Nanobody replacements against a Lysinibacillus DUF3908 protein

The target was a DUF3908 domain-containing protein from Lysinibacillus, possibly a single domain of it.

Target sequence: MEYSNFKQSVYDGVLDNRGTLNRIIKYVDELLKEDIIAFYAKNLLNQNQTELFYFSSKGIYRVLVNGDSFICHFNNSEIVTKQIQIPQYSNEEHYLKVTFANGESIELNNVEDSNEDWQNEYSRFLKELYLVI

Starting nanobody, numbered sequentially along the chain: QVQLQESGGGLVQAGGSLRLSCAASGSTSSIAAVGWYRQAPGKEREQVAGIYSNGGTYYADSVKGRFTISRDNDTVYLQMNSLKPEDTAVYYCAAHEPSKSYPFKYTSYWGQGTQVTVSS

The two are predicted to dock like this:
Amino acid sequence: MEYSNFKQSVYDGVLDNRGTLNRIIKYVDELLKEDIIAFYAKNLLNQNQTELFYFSSKGIYRVLVNGDSFICHFNNSEIVTKQIQIPQYSNEEHYLKVTFANGESIELNNVEDSNEDWQNEYSRFLKELYLVI
Amino acid sequence: QVQLQESGGGLVQAGGSLRLSCAASGSTSSIAAVGWYRQAPGKEREQVAGIYSNGGTYYADSVKGRFTISRDNDTVYLQMNSLKPEDTAVYYCAAHEPSKSYPFKYTSYWGQGTQVTVSS
Repeated sequence: MEYSNFKQSVYDGVLDNRGTLNRIIKYVDELLKEDIIAFYAKNLLNQNQTELFYFSSKGIYRVLVNGDSFICHFNNSEIVTKQIQIPQYSNEEHYLKVTFANGESIELNNVEDSNEDWQNEYSRFLKELYLVI
Repeated sequence: QVQLQESGGGLVQAGGSLRLSCAASGSTSSIAAVGWYRQAPGKEREQVAGIYSNGGTYYADSVKGRFTISRDNDTVYLQMNSLKPEDTAVYYCAAHEPSKSYPFKYTSYWGQGTQVTVSS
């Protein structure tokens, strides 16, 4: 999932028009600079539930939109397991689960995290993410 | 397809006002955002104002309080008050249509531009 395309969409107003995503981008770009190995976004069509995942060399930043504010959570615990479920078709449910030594987990799903129109692209994003984390 | 036509540019003295219009035609139902952009000689194009499908707006710091973007049906307006020589540029409107199949991809439709010249 290309972070530069996401940023441009926010800049041109194709995505978020309330300014929260712009403030998140400014905050994260200052914090991480070039240290973004992978980027994933879920619930973009439900702006009150949008969650952004930044995978960095130092760990994982999860940024949750909450109205006009956002919550940034940092997890630097080691990944203990990763598992991906890949069905026959790209628009079917792909499920990525990552578990950490501290007992936390991340669960990503191309159907639940996106919409009917993006399920094929999100399945590709999950498979790419599995390979790099 | 979307076609955009700007109008309302011209020569004006500092302190004056102009109202730019961007009339859209074609298949406009999928447009998520319309913006006004400007480019002065020797400078990069910058967004000065935007209006979104949900009614939200954006203004660059250099024009806040002086410029107002609005929409009436398929026409987007930029009311420019208290104009300064620094506002001299070609002004473009652009409409942005999200890709149905790809997150973060969109098609931009540009007008041909309208010249605004502010004399001192």

All structures and binding outcomes described here were computational predictions, and none was measured.

The first mutant combined Phe104→Ser + Tyr106→Lys in the binder's CDR3 loop. Phe104 had nestled among target Met1, Asn5, Phe6, Leu15, Phe39 and Leu44, its backbone hydrogen-bonded to Ser9. Tyr106 had touched target Ser9 and Val14 and hydrogen-bonded to Asp12 and the Gln8 backbone. The modelled interface deteriorated sharply, and the starting design remained the incumbent, or best so far. The mutant could not be placed reliably on the target. Losing both rings probably removed important packing, though neither replacement could be blamed separately.

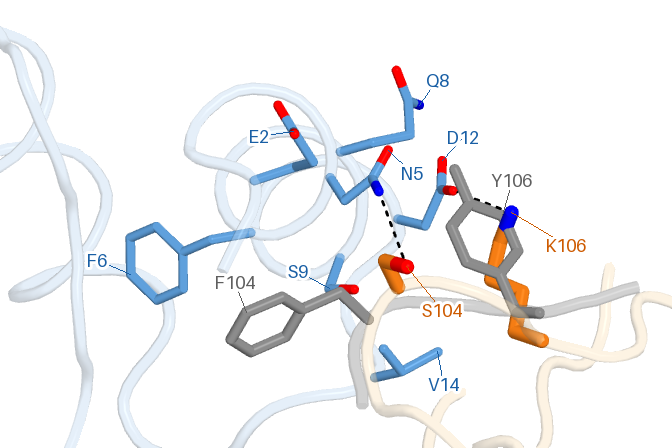
Phe104→Ser + Tyr106→Lys near target Phe6, Ser9 and Asp12, with old side chains gray, new ones orange and target residues blue. The close-ups each come from a single predicted structure, whose polar contacts are dashed; a bond that most other predictions lack is treated as absent in the text.

Lys100→Tyr changed a CDR3 residue that lay against target Asp117 and hydrogen-bonded through its backbone to Trp118. The modelled interface deteriorated, so lysine stayed. Tyrosine still touched Asp117 but lacked the backbone bond, which may explain the setback.

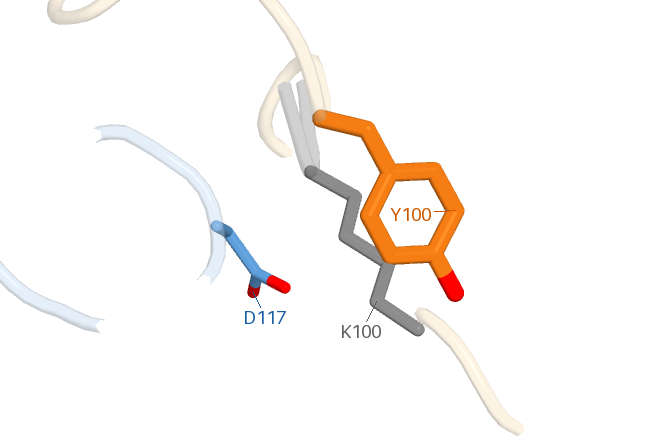
Lys100→Tyr beside target Asp117.

In CDR2, Tyr52→Arg replaced a ring that rested on Gly13 in a target loop. The modelled interface improved greatly, and this mutant became the incumbent. Arginine kept the Gly13 contact and added a salt bridge to target Asp16. Its long, positively charged side chain apparently exploited an acidic group that tyrosine had left unused.

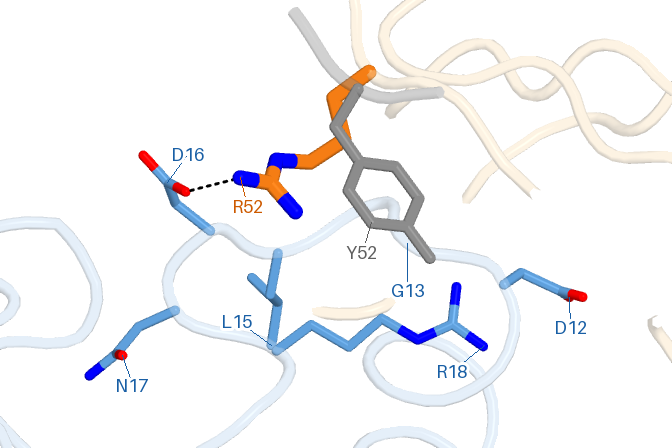
Tyr52→Arg with target Gly13, Leu15 and Asp16.

Nearby in CDR2, Asn54→Lys altered a hydrogen-bond partner of target Asp16. The modelled interface was essentially unchanged, and the incumbent stood. Lysine only grazed Asp16, suggesting that an opposite charge offered little unless positioned to pair with it.

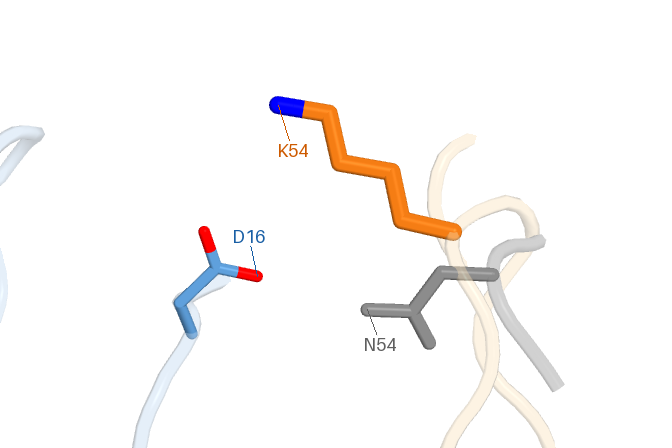
Asn54→Lys beside target Asp16.

Tyr58→Lys exchanged a CDR2 ring that leaned on target Arg18. With it the modelled interface deteriorated, and tyrosine was retained. Lysine hydrogen-bonded to the backbone of target Val10 and Tyr11, while binder framework residue Gln47 traded its bond to Arg18 for one to the Tyr11 backbone. The new bonds apparently did not repay the lost hold on Arg18.

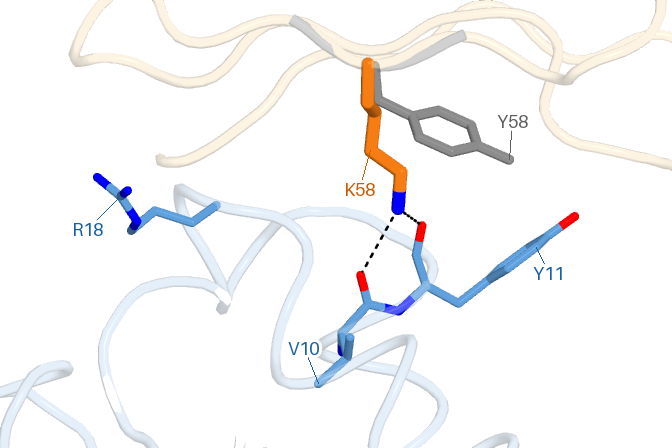
Tyr58→Lys with target Val10, Tyr11 and Arg18.

Lys100→Arg revisited the CDR3 contact with target Asp117 and Trp118. The modelled interface held about level, leaving the incumbent in place. Arginine preserved the backbone bond to Trp118 and formed a salt bridge with Asp117. Taken with the tyrosine result, this suggested that keeping the backbone bond, or a positive charge, mattered more than adding a direct ion pair.

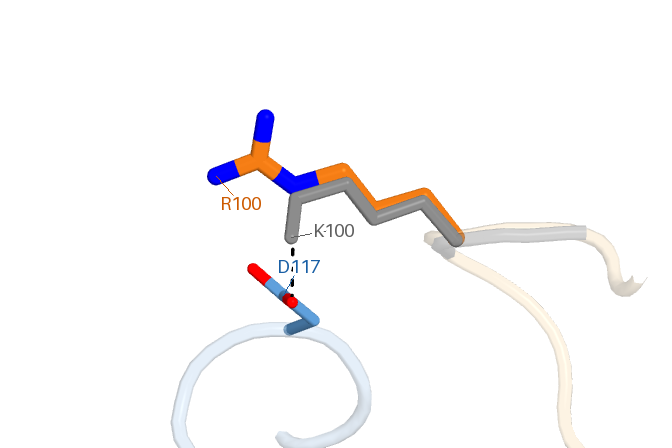
Lys100→Arg beside target Asp117.

Ser101→Thr + Tyr102→Arg changed adjacent CDR3 residues. The serine had only brushed target Asp117, Trp118 and Glu121, while the tyrosine lay against Glu121. The modelled interface improved, and both replacements entered the incumbent. The new residues made much the same contacts, which left the gain unexplained. Arginine's charge may have suited this acidic helix, but no salt bridge appeared and neither replacement was tested alone.

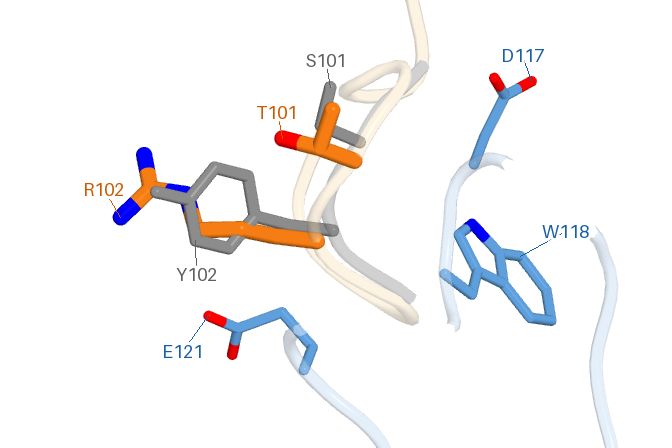
Ser101→Thr + Tyr102→Arg with target Asp117, Trp118 and Glu121.

Ala32→Asn + Phe104→Ile paired a CDR1 residue that skimmed target Gly13 and Val14 with the CDR3 ring in the largely hydrophobic patch around Phe6. There was no clear change in the modelled interface, and neither was kept. Asparagine hydrogen-bonded to the target Val14 backbone, but binder Pro98 lost contact with Val14. Isoleucine retained the backbone bond to Ser9 and packed against only Asn5 and Phe6. Gains and losses may have cancelled, or each may have been small.

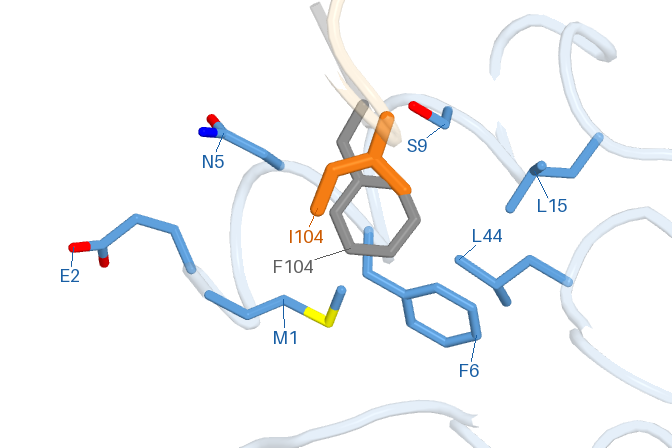
Phe104→Ile with target Asn5, Phe6 and Ser9.

Pro103→Arg replaced a CDR3 proline seated against the target's helical residues Trp118, Glu121, Tyr122 and Phe125. The modelled interface deteriorated severely, and the mutant was dropped. Yet arginine made a salt bridge to target Glu2 and hydrogen bonds to Tyr122 and the Ala41 backbone, while its own backbone bonded to Glu121. Its neighbours fared less well, as binder Arg102 lost its packing with Glu121 and Phe104 with Met1. A compact, rigid proline probably fitted the aromatic surface better and helped shape the loop.

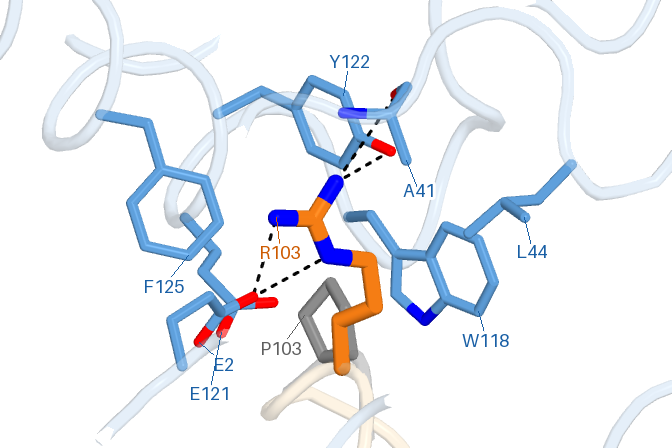
Pro103→Arg with target Glu2, Trp118, Glu121, Tyr122 and Phe125.

Arg52→Trp + Tyr106→Phe spanned CDR2 and CDR3. In the incumbent, Arg52 paired with target Asp16 and hydrogen-bonded to the backbone of Gly13, Val14 and Leu15, while Tyr106 bonded to Gln8 and Asp12. A large deterioration of the modelled interface followed, so both stayed as they were. Tryptophan bonded to the Val14 backbone and touched Leu15 and Asp16, without a salt bridge. The binder shifted, and phenylalanine, lacking tyrosine's hydroxyl and its hydrogen bonds, reached target Leu45 and Trp118. Binder framework residue Tyr37 switched from the side chain of Asp12 to its backbone. The lost polar contacts had probably fixed the binder's position, though each replacement's share was unknown.

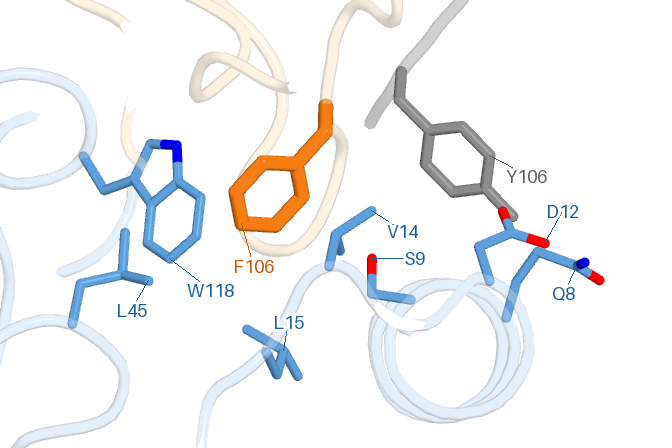
Tyr106→Phe with target Gln8, Asp12, Val14, Leu45 and Trp118.

Thr101→Phe + Arg102→Gly returned to the CDR3 pair beside the target's acidic helix, where threonine made glancing contacts and arginine lay against Glu121. The modelled interface deteriorated greatly, and the incumbent was kept. Phenylalanine scarcely met the target. Glycine's backbone bonded to Trp118 and binder Lys105 gained a salt bridge to Glu121, but contacts from binder Pro98 to Val14, Pro103 to Glu121 and Phe104 to Ser9 disappeared. Flexible glycine, bulky phenylalanine or both may have disturbed the loop.

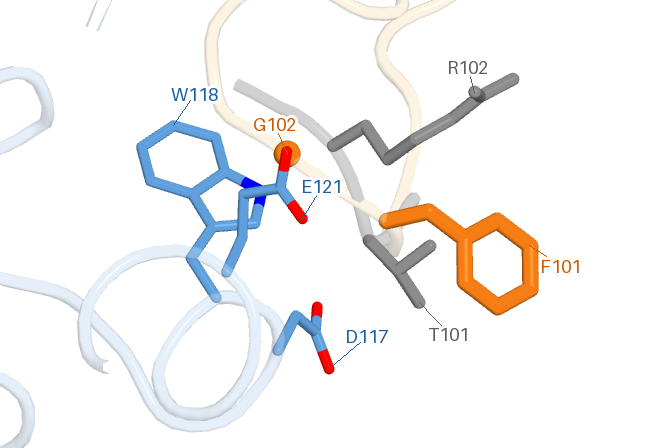
Thr101→Phe + Arg102→Gly with target Asp117, Trp118 and Glu121.

Pro98→Met changed the CDR3 proline that touched target Val14. Here the modelled interface deteriorated steeply, and proline remained. Methionine still reached Val14, although binder Ala33 in CDR1 lost contact with Gly13. So small a difference hardly explained the result, and the loss of proline's backbone restraint may have mattered more.

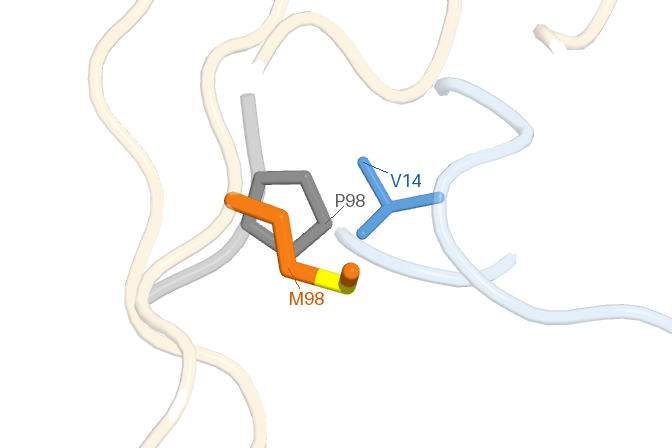
Pro98→Met beside target Val14.

Phe104→Ile was then made alone, at the CDR3 position facing target Met1, Phe6, Leu44 and their neighbours. The modelled interface stayed about the same, as did the choice of incumbent. Isoleucine touched just Asn5 and Phe6, this time without the backbone bond to Ser9. Neither that bond nor an aromatic ring therefore seemed essential.

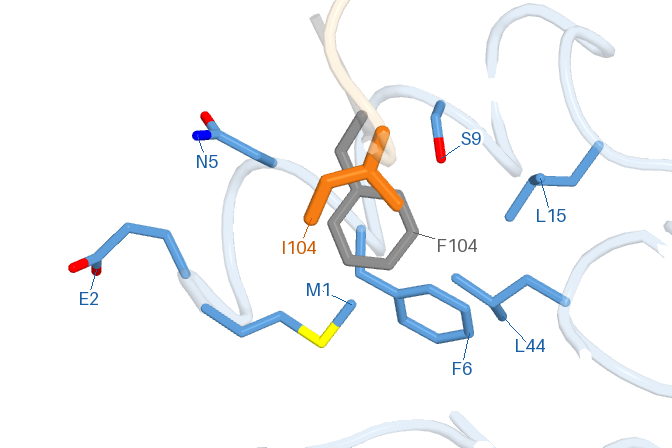
Phe104→Ile with target Met1, Asn5, Phe6 and Leu44.

Phe104→Leu put another aliphatic side chain in place of the same ring, against the same patch. The modelled interface improved, making this mutant the incumbent. Leucine contacted target Met1, Asn5, Phe6 and Leu44, giving up Leu15, Phe39 and the Ser9 bond. Branching farther from the backbone than isoleucine may have let it reach Met1 and Leu44. Its advantage over phenylalanine was not evident from the contacts and perhaps reflected an easier fit.

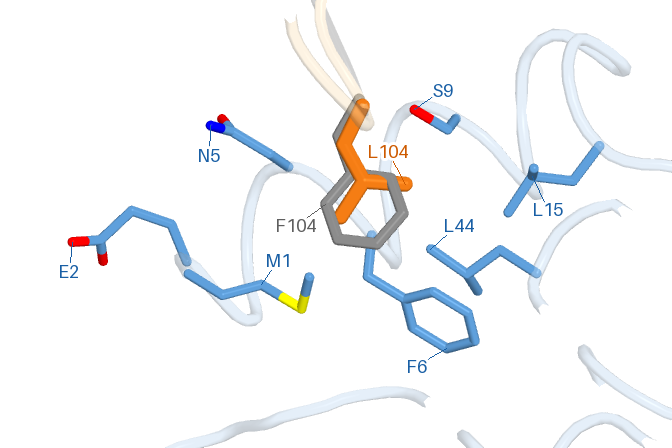
Phe104→Leu with target Met1, Asn5, Phe6 and Leu44.

Pro103→Leu altered the CDR3 proline lying against target Trp118, Glu121, Tyr122 and Phe125. The modelled interface deteriorated, and the replacement was discarded. Leucine kept the aromatic contacts, reached Met1 and Leu44 and bonded through its backbone to Glu121, but binder Lys100 lost its backbone bond to Trp118. As with arginine, extra local contacts seemed to come at the expense of loop geometry.

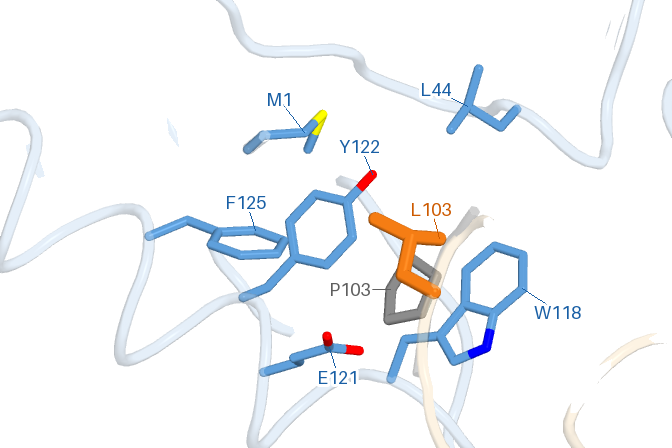
Pro103→Leu with target Trp118, Glu121, Tyr122 and Phe125.

The best design overall carried Tyr52→Arg + Ser101→Thr + Tyr102→Arg + Phe104→Leu. Its interface was modelled with confidence and was greatly improved over the start.

Final sequence: QVQLQESGGGLVQAGGSLRLSCAASGSTSSIAAVGWYRQAPGKEREQVAGIRSNGGTYYADSVKGRFTISRDNDTVYLQMNSLKPEDTAVYYCAAHEPSKTRPLKYTSYWGQGTQVTVSS

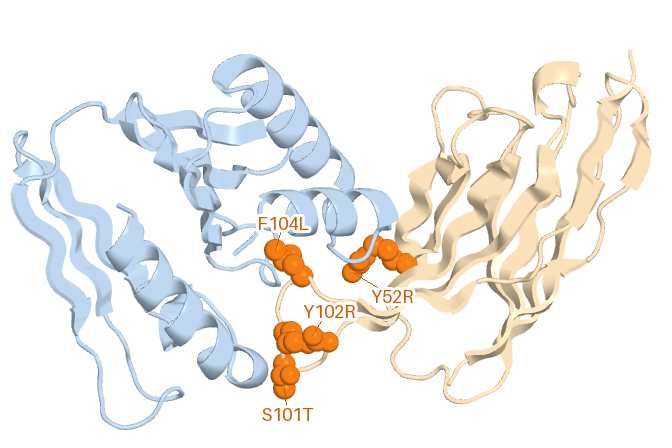
The final complex, with the target pale blue, the binder pale orange and side chains that differ from the start as orange spheres.

The predictions favored a binder that met the target's acidic loop with well-placed polar groups, above all Arg52 against Asp16 and the adjoining backbone. They also favored keeping binder Tyr58 against target Arg18 and probably Tyr106 against Gln8 and Asp12, although that tyrosine was never changed alone. In CDR3 they preferred prolines at 98 and 103, leucine at 104 for the hydrophobic patch, and, along the acidic helix, lysine or arginine at 100 followed by the Thr101 and Arg102 pair. They disfavored replacing either proline, lysine at 58, tyrosine at 100, phenylalanine with glycine at 101 and 102, and paired replacements that stripped the rings from 104 and 106 or the polar contacts from 52 and 106. New hydrogen bonds and salt bridges generally brought no predicted benefit when neighbouring contacts were lost in exchange.